# Shaping a minibinder for a YbhB/YbcL family protein

The target, a bacterial YbhB/YbcL family Raf kinase inhibitor-like protein: MKLASSVLEENDFIPAKYTCDGADISPALSWDEPPPGTESFALIVDDPDAPRRTFVHWVLYDIPATVRQLSEQIATVKTLSNGGVQGKNDFGNLGYGGPCPPSGTHRYFFKLYALDKKLGLQPGATKNQLEAAMEGHILATAELVGRYQRQR

The starting three-helix binder: EVELSEEDEELFDYLFSNFRHRYRRGRGYEFTEESFREFLRNYRDEEDEELMRKLIEQYRRHFA

A model of the two together, with the target as the first chain:
């Protein structure tokens, strides 16, 4: 299972459009065939280069097993039109919040999980709550790394 | 008076940058000490009260 984007290449810079320096919308994502037995997907986007601890930019789960892509500009709502459910990021909001590092180049990890069940978590779950619910249910993972650096 | 270590200054700069981004135009949020404290509550480990106090003090100095 591979995760890709039409607007972002592995280890390349995230266009400003998807960051605090632009429209601050989610980038388009797509993936290929998951393992047999996949019942849902989850997505976590985070910045491990944040001081002291990882900063979480996007938490999304219960994406139906038939879905293979997310369009850009996913609305910051509890439940997506495809049935996916959004959790709380470290900005304190539902959905995607873009890169906004004050200095340096930070790596942003887009992590996709194929799960053997729907988790059934309420909207607003944190990364930690999602990870706890996924334990023992992960069939595959995929990762896409983008970088971002602000001009100051 | 409490001074931040270099590591804590980097943390403040990071959190403040993301805090300002959280309060988008047209959402009715304000840049206040209380809203920054709320942002920190969403982010922080509850057991690190000394760090939280230092970050709030740095916020106050930033707007003094």
């Amino acid at each position: 299972m591979k995760l890709a984007s039409s607007v972002l290449e592995e280890n390349d810079f995230i266009p400003a459009k998807y960051t605090c320096d632009g429209a601050d919308i989610s980038p388009a994502l797509s993936w290929d065939e998951p393992p047999p037995g996949t019942e849902s997907f989850a997505l976590i986007v985070d910045d491990p280069d944040a001081p002291r601890r990882t900063f979480v930019h996007w938490v999304l789960y219960d994406i139906p097993a038939t879905v293979r892509q997310l369009s850009e500009q996913i609305a910051t709502v509890k439940t997506l039109s495809n049935g996916g459910v959004q959790g709380k990021n470290d900005f304190g909001n539902l959905g995607y919040g873009g890169p906004c590092p004050p200095s340096g180049t930070h790596r942003y990890f887009f992590k996709l999980y194929a799960l053997d069940k729907k988790l059934g978590l309420q909207p607003g779950a944190t990364k930690n709550q999602l990870e706890a619910a996924m334990e023992g249910h992960i069939l595959a993972t995929a990762e896409l790394v983008g970088r971002y650096q602000r001009q100051r | 008076e409490v001074e931040l270590s270099e590591e804590d200054e980097e943390l403040f700069d990071y959190l403040f940058s993301n805090f300002r981004h959280r309060y988008r135009r047209g959402r009715g949020y304000e840049f206040t000490e209380e809203s920054f404290r709320e942002f920190l509550r969403n982010y922080r480990d509850e057991e690190d009260e000394e760090l939280m106090r230092k970050l709030i003090e740095q916020y106050r100095r930033h707007f003094a």

The site is mostly loops, including target P51, R52, F91, C100 and P102, with F55 contributed by a strand. Binder helix 1 lies along it, helix 2 meets target F55 and F91, and helix 3 reaches target R52.

All structures and outcomes here are computed predictions of the interface, not measurements. Each variant is compared with the baseline, the best design so far. Residues are the binder's unless marked as the target's.

## Around target F91 and C100

Problem: What does R22M do in helix 1?

Solution: Predicted affinity holds steady. Methionine keeps arginine's packing against target F91 but loses the hydrogen bond to its backbone. A new salt bridge from R25 to target D24 may compensate. The baseline stays.

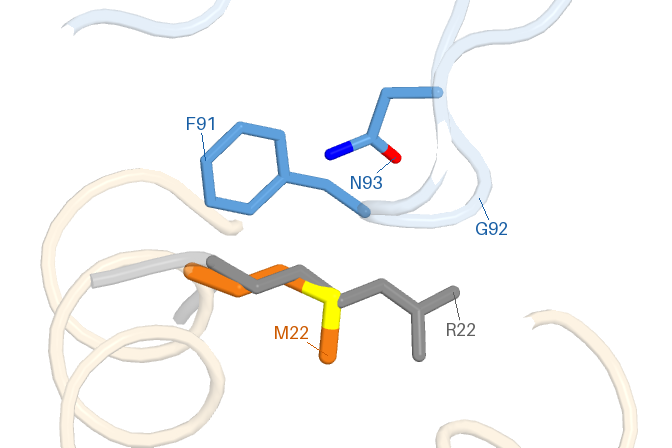
R22M beside target F91, G92 and N93, with the old side chain gray, the new one orange and target residues blue. These views use one predicted model apiece and draw its polar contacts as dashes; the text counts only contacts that most of the models share.

Problem: How does the neighboring edit H21N fare?

Solution: The calculation shows no preference, so H21 remains. Asparagine gives up histidine's packing against target D24 and F91, but still touches target C20 and C100 and hydrogen-bonds to D24. That seems sufficient here.

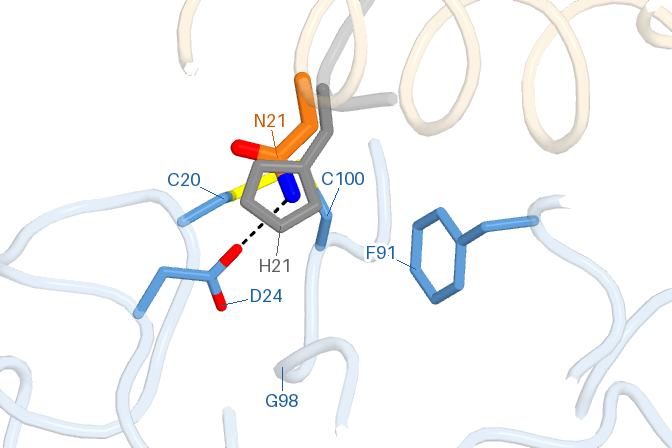
H21N with target C20, D24, F91, G98 and C100.

Problem: What happens when E10V, R24Q and F39Y come together?

Solution: The variant is disfavored by the calculation and dropped. In the baseline, E10 rests on target P51, F39 lies against target F55 and F91, and R24 has no consistent partner. The variant cannot be placed reliably, so its contacts are unknown and no single edit can be blamed.

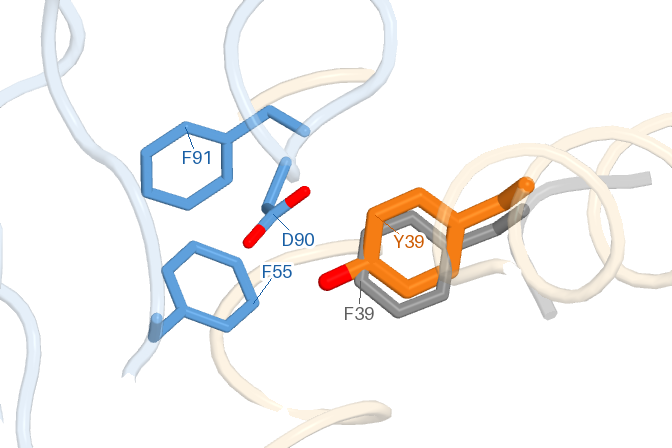
F39Y near target F55, D90 and F91.

Problem: Does S17M in helix 1 change anything?

Solution: Predicted affinity is about the same, and serine stays. Serine touches target P102 and hydrogen-bonds to target R150 and the C100 backbone. Methionine instead packs against target C100 and P102, apparently an even trade of polar for nonpolar contact.

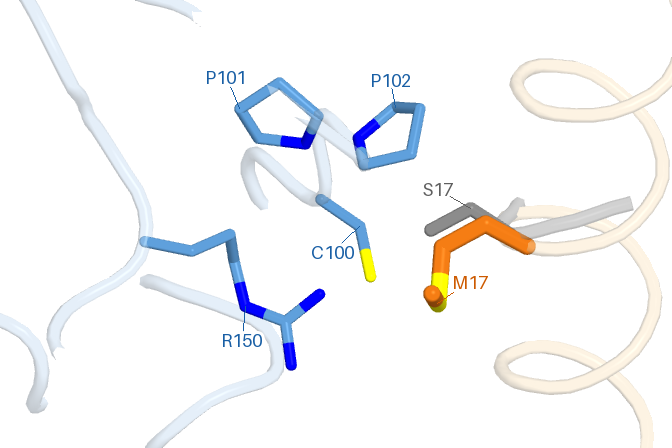
S17M with target C100, P101, P102 and R150.

## The arginine edge and the middle of helix 1

Problem: What is the effect of L51M in helix 3?

Solution: No real change in affinity is expected. Leucine sits against target R52, which methionine only grazes, while Y29 gains a hydrogen bond to target N93. The edit is not kept.

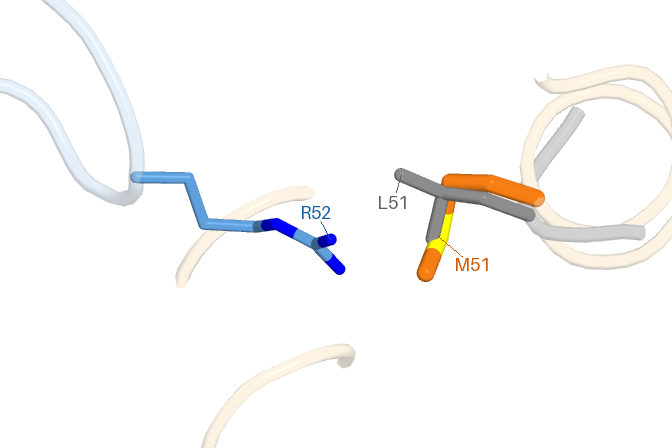
L51M beside target R52.

Problem: What follows from lengthening a helix 1 side chain with N18Q?

Solution: Predicted affinity rises, making this the baseline. Both amides pack against target F55 and F91, but glutamine also reaches target C100 and hydrogen-bonds to its backbone. That reach seems to outweigh losing the bond from Y14 to target D47 and the contact of N42 with target G92.

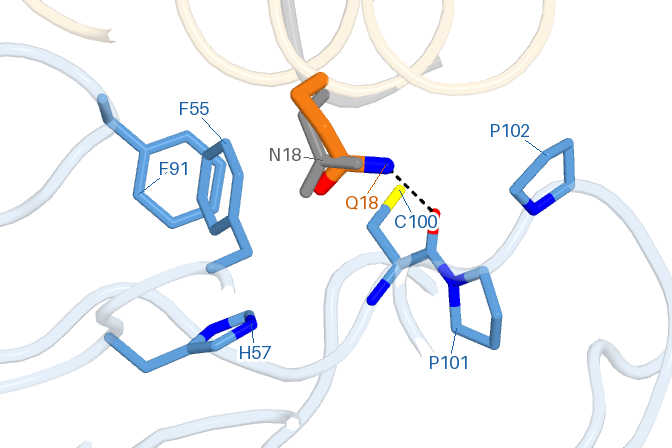
N18Q among target F55, H57, F91, C100, P101 and P102.

Problem: Does removing a loop charge with D45Q matter?

Solution: The calculation is indifferent, and D45 stays. Aspartate only brushes target R53 and N128, and glutamine only R53, so little seems at stake. Y29 gains packing and a hydrogen bond with target N93, without net benefit.

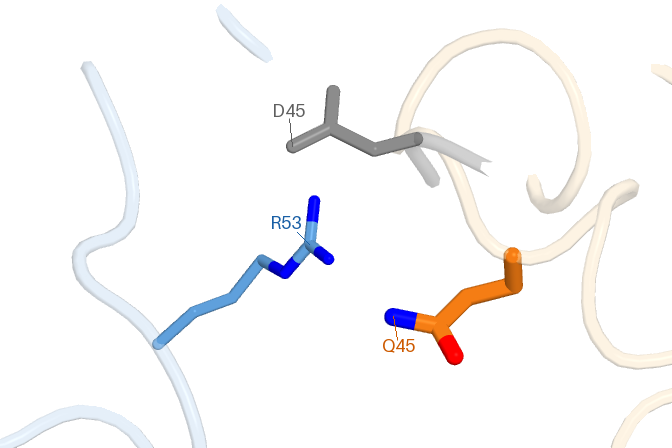
D45Q near target R53, with the old binder laid onto the new pose.

Problem: How does the nonpolar edit Q18L compare?

Solution: It is expected to reduce affinity and is set aside. Leucine still packs against target F55, F91 and C100, but cannot hydrogen-bond to the C100 backbone. Y14 regains its bond to target D47, while H21 loses contact with target F91. Burying a backbone polar group without a partner may be the cost.

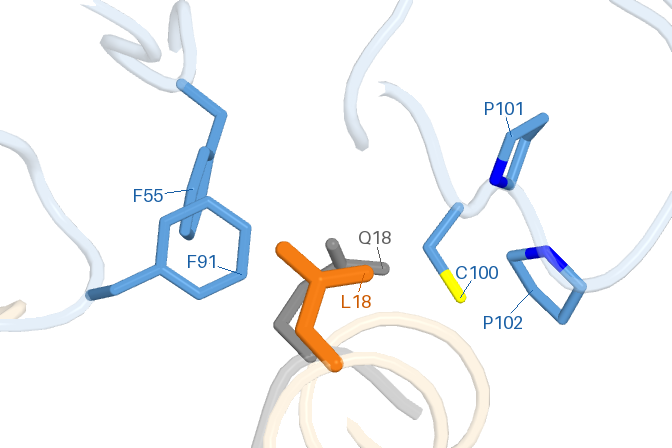
Q18L with target F55, F91, C100, P101 and P102.

Problem: What does S17M do with Q18 now beside it?

Solution: This variant is predicted to bind more tightly and becomes the baseline. Methionine again covers target C100 and P102. Serine already lacks its bond to target R150 here, and Q18 also bonds to the C100 backbone, so replacing serine plausibly costs less. Y29 also gains contacts with target N93, though these bring no benefit with D45Q.

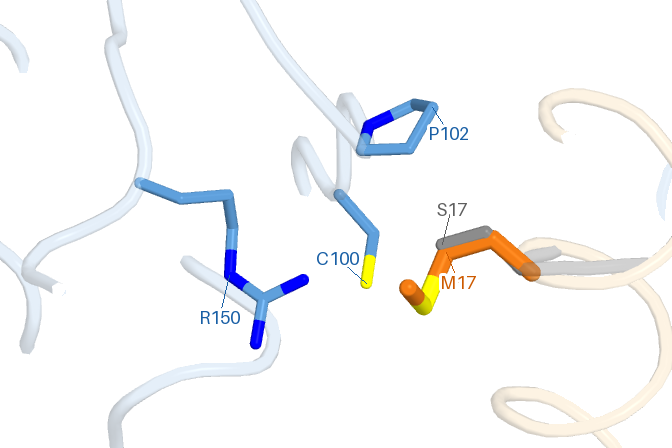
S17M near target C100, P102 and R150.

## From target R53 across to D24

Problem: How do R44F, D48E and M52T perform together?

Solution: Predicted affinity increases, and all three join the baseline. At the end of helix 2, R44 hardly reaches target R53, whereas phenylalanine packs against it and removes a like charge. Loop residue 48 keeps its salt bridge to target R52, and position 52 has no steady contact either way. F44 is a plausible contributor, but is never tested alone.

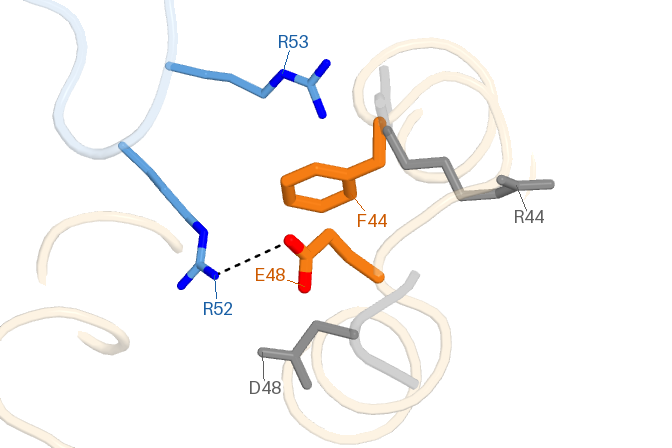
R44F and D48E with target R52 and R53.

Problem: What comes of F39L in helix 2?

Solution: Predicted affinity falls sharply, so F39 stays. Its ring lies against target F55 and F91, while leucine only skims target F91 and G92. F19 now contacts both target rings and Y14 bonds to target D47, but Q18 loses its bond to the target C100 backbone and H21 leaves target D24. The large ring probably helps seat helix 1 too.

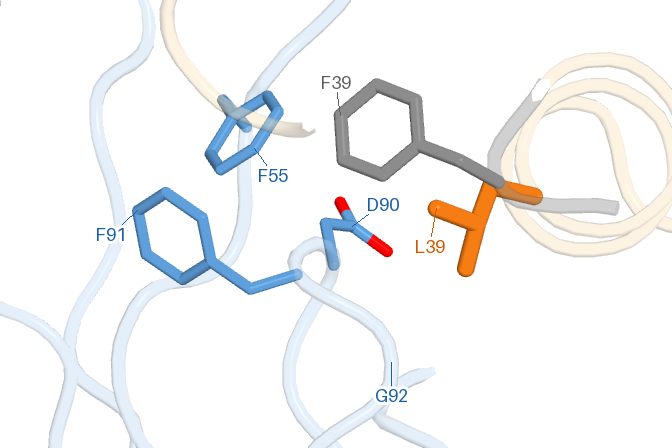
F39L with target F55, D90, F91 and G92.

Problem: What does H21N do on this baseline?

Solution: The variant is predicted to bind more weakly and is discarded. Of histidine's contacts with target C20, D24, F91 and C100, asparagine keeps only C100. Unlike before, the hydrogen bond to target D24 is lost, suggesting that the shorter residue suffices only while it maintains that link.

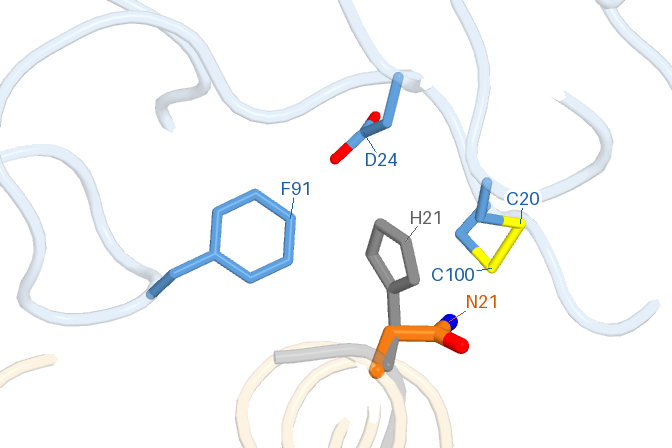
H21N near target C20, D24, F91 and C100.

Problem: What about R25P at the end of helix 1?

Solution: Predicted affinity decreases, so arginine remains. R25 only grazes target D24, proline has no steady contact, and N42 gains a hydrogen bond to the target D90 backbone. These contacts hardly explain the drop. Proline may distort the helix end, or the positive charge near D24 may be missed.

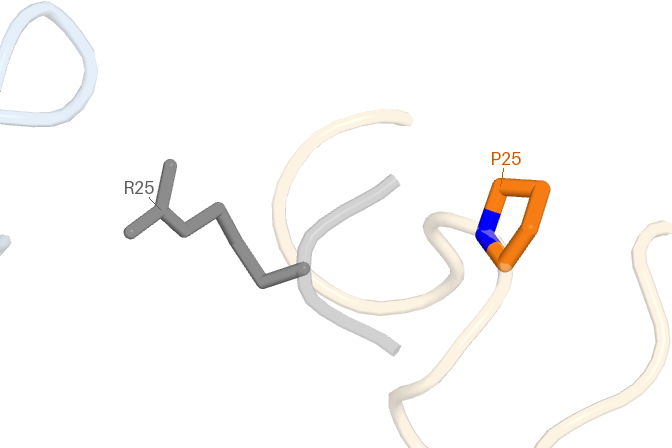
R25P, with the old binder laid onto the new pose and no target residue close enough to draw.

## The target N93 loop and the binder's wider framework

Problem: What results from combining R22M, Q58R and F63M?

Solution: The set is expected to enhance affinity and enters the baseline. M22 again keeps the packing on target F91 without the backbone bond, while positions 58 and 63 in helix 3 have no regular partners. R25 now hydrogen-bonds to the target C20 backbone, and the R27 backbone to target N93. Packing is lost between H21 and target F91, Y29 and target N93, and F39 and target F55. R22M alone was neutral earlier, so the credit cannot be assigned.

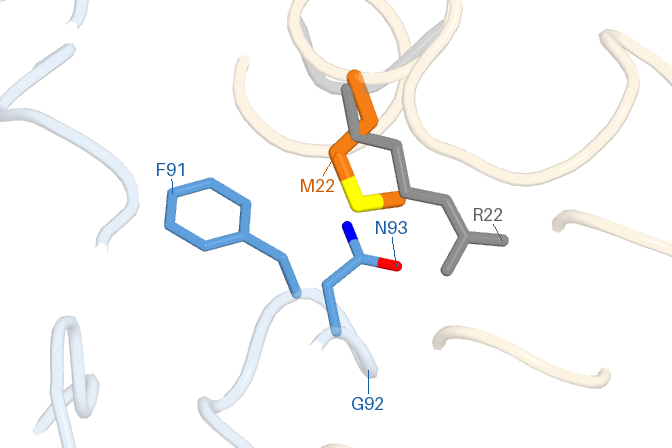
R22M with target F91, G92 and N93.

Problem: How do S35G in helix 2 and I56V and Y59F in helix 3 fare together?

Solution: They are favored by the calculation and carried forward. None of these positions steadily touches the target, before or after. However, loop residue R27 gains packing against target T76 and N93 and a side-chain hydrogen bond to N93. The edits may act indirectly by repositioning that loop.

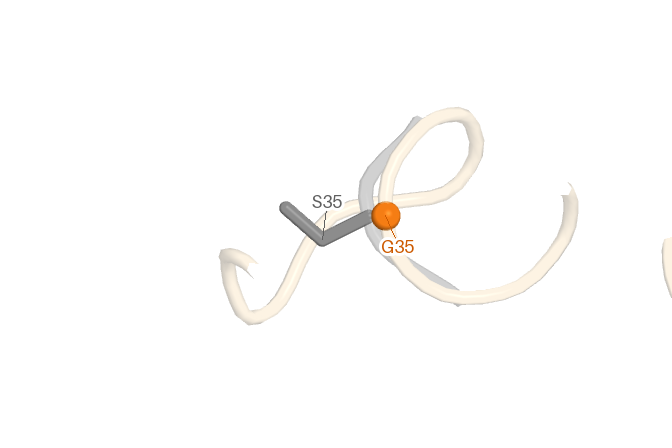
S35G, with no target residue close enough to draw.

Problem: What happens on reversing an earlier edit with Q18N?

Solution: Predicted affinity barely moves, and Q18 stays. Asparagine keeps target F55 and F91 but loses C100, while Y14 recovers its bond to target D47. Glutamine's advantage apparently depends on its surroundings, perhaps because M17 now also covers target C100.

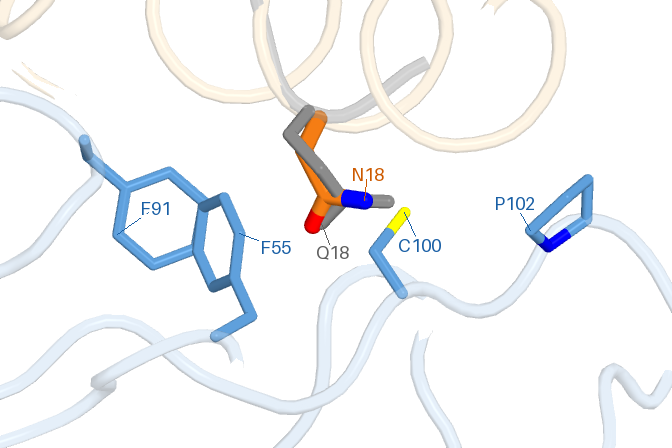
Q18N with target F55, F91, C100 and P102.

Problem: Does E1D at the N-terminus have an effect?

Solution: Affinity is predicted to stay level. Neither acidic residue holds a contact with the target, and E1 remains.

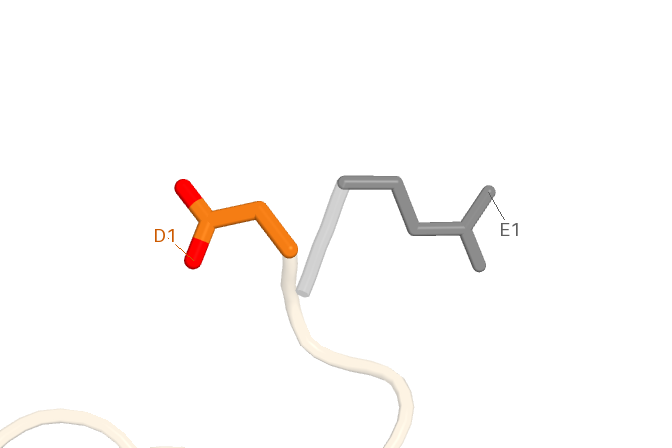
E1D, with no target residue near enough to show.

## What this target asks of a binder

The best design carries S17M, N18Q, R22M, S35G, R44F, D48E, M52T, I56V, Q58R, Y59F and F63M. It is predicted to bind far more tightly than the start, with a confidently modelled interface.

Its sequence: EVELSEEDEELFDYLFMQFRHMYRRGRGYEFTEEGFREFLRNYFDEEEEELTRKLVERFRRHMA

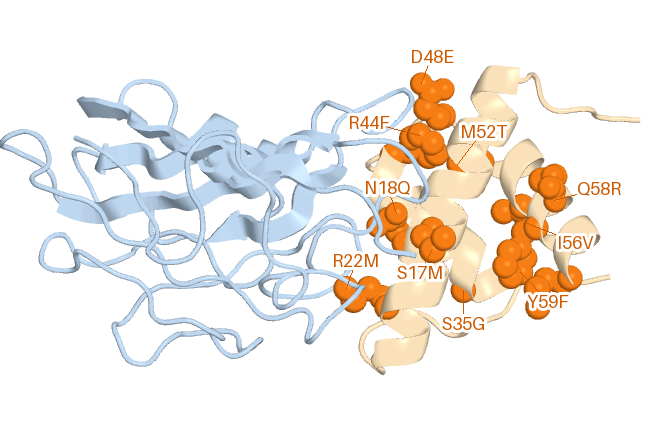
The final complex, with the target pale blue, the binder pale orange and side chains that differ from the start as orange spheres.

The predictions favor nonpolar cover over target F55, F91 and the nearby prolines. F39 supplies an aromatic ring, M17 covers target C100 and P102, and M22 meets target F91. L11, Y14, L15 and Y43 extend this surface, though none is varied.

Within that cover, the calculation prefers well-placed polar groups: an amide at 18, with glutamine reaching the target C100 backbone, and histidine at 21 bonding to target D24. At the edges, the modelled interface pairs E48 with target R52 and F44 with target R53. R25 bonds to the target G22 and A23 backbone, while R27 engages target N93 and forms a salt bridge with target D24. These edge contacts arise in combined variants, so their individual worth is uncertain.

The predictions argue most strongly against shrinking F39 to leucine. They also disfavor leucine at 18, proline at 25, and an asparagine at 21 that loses hold of target D24.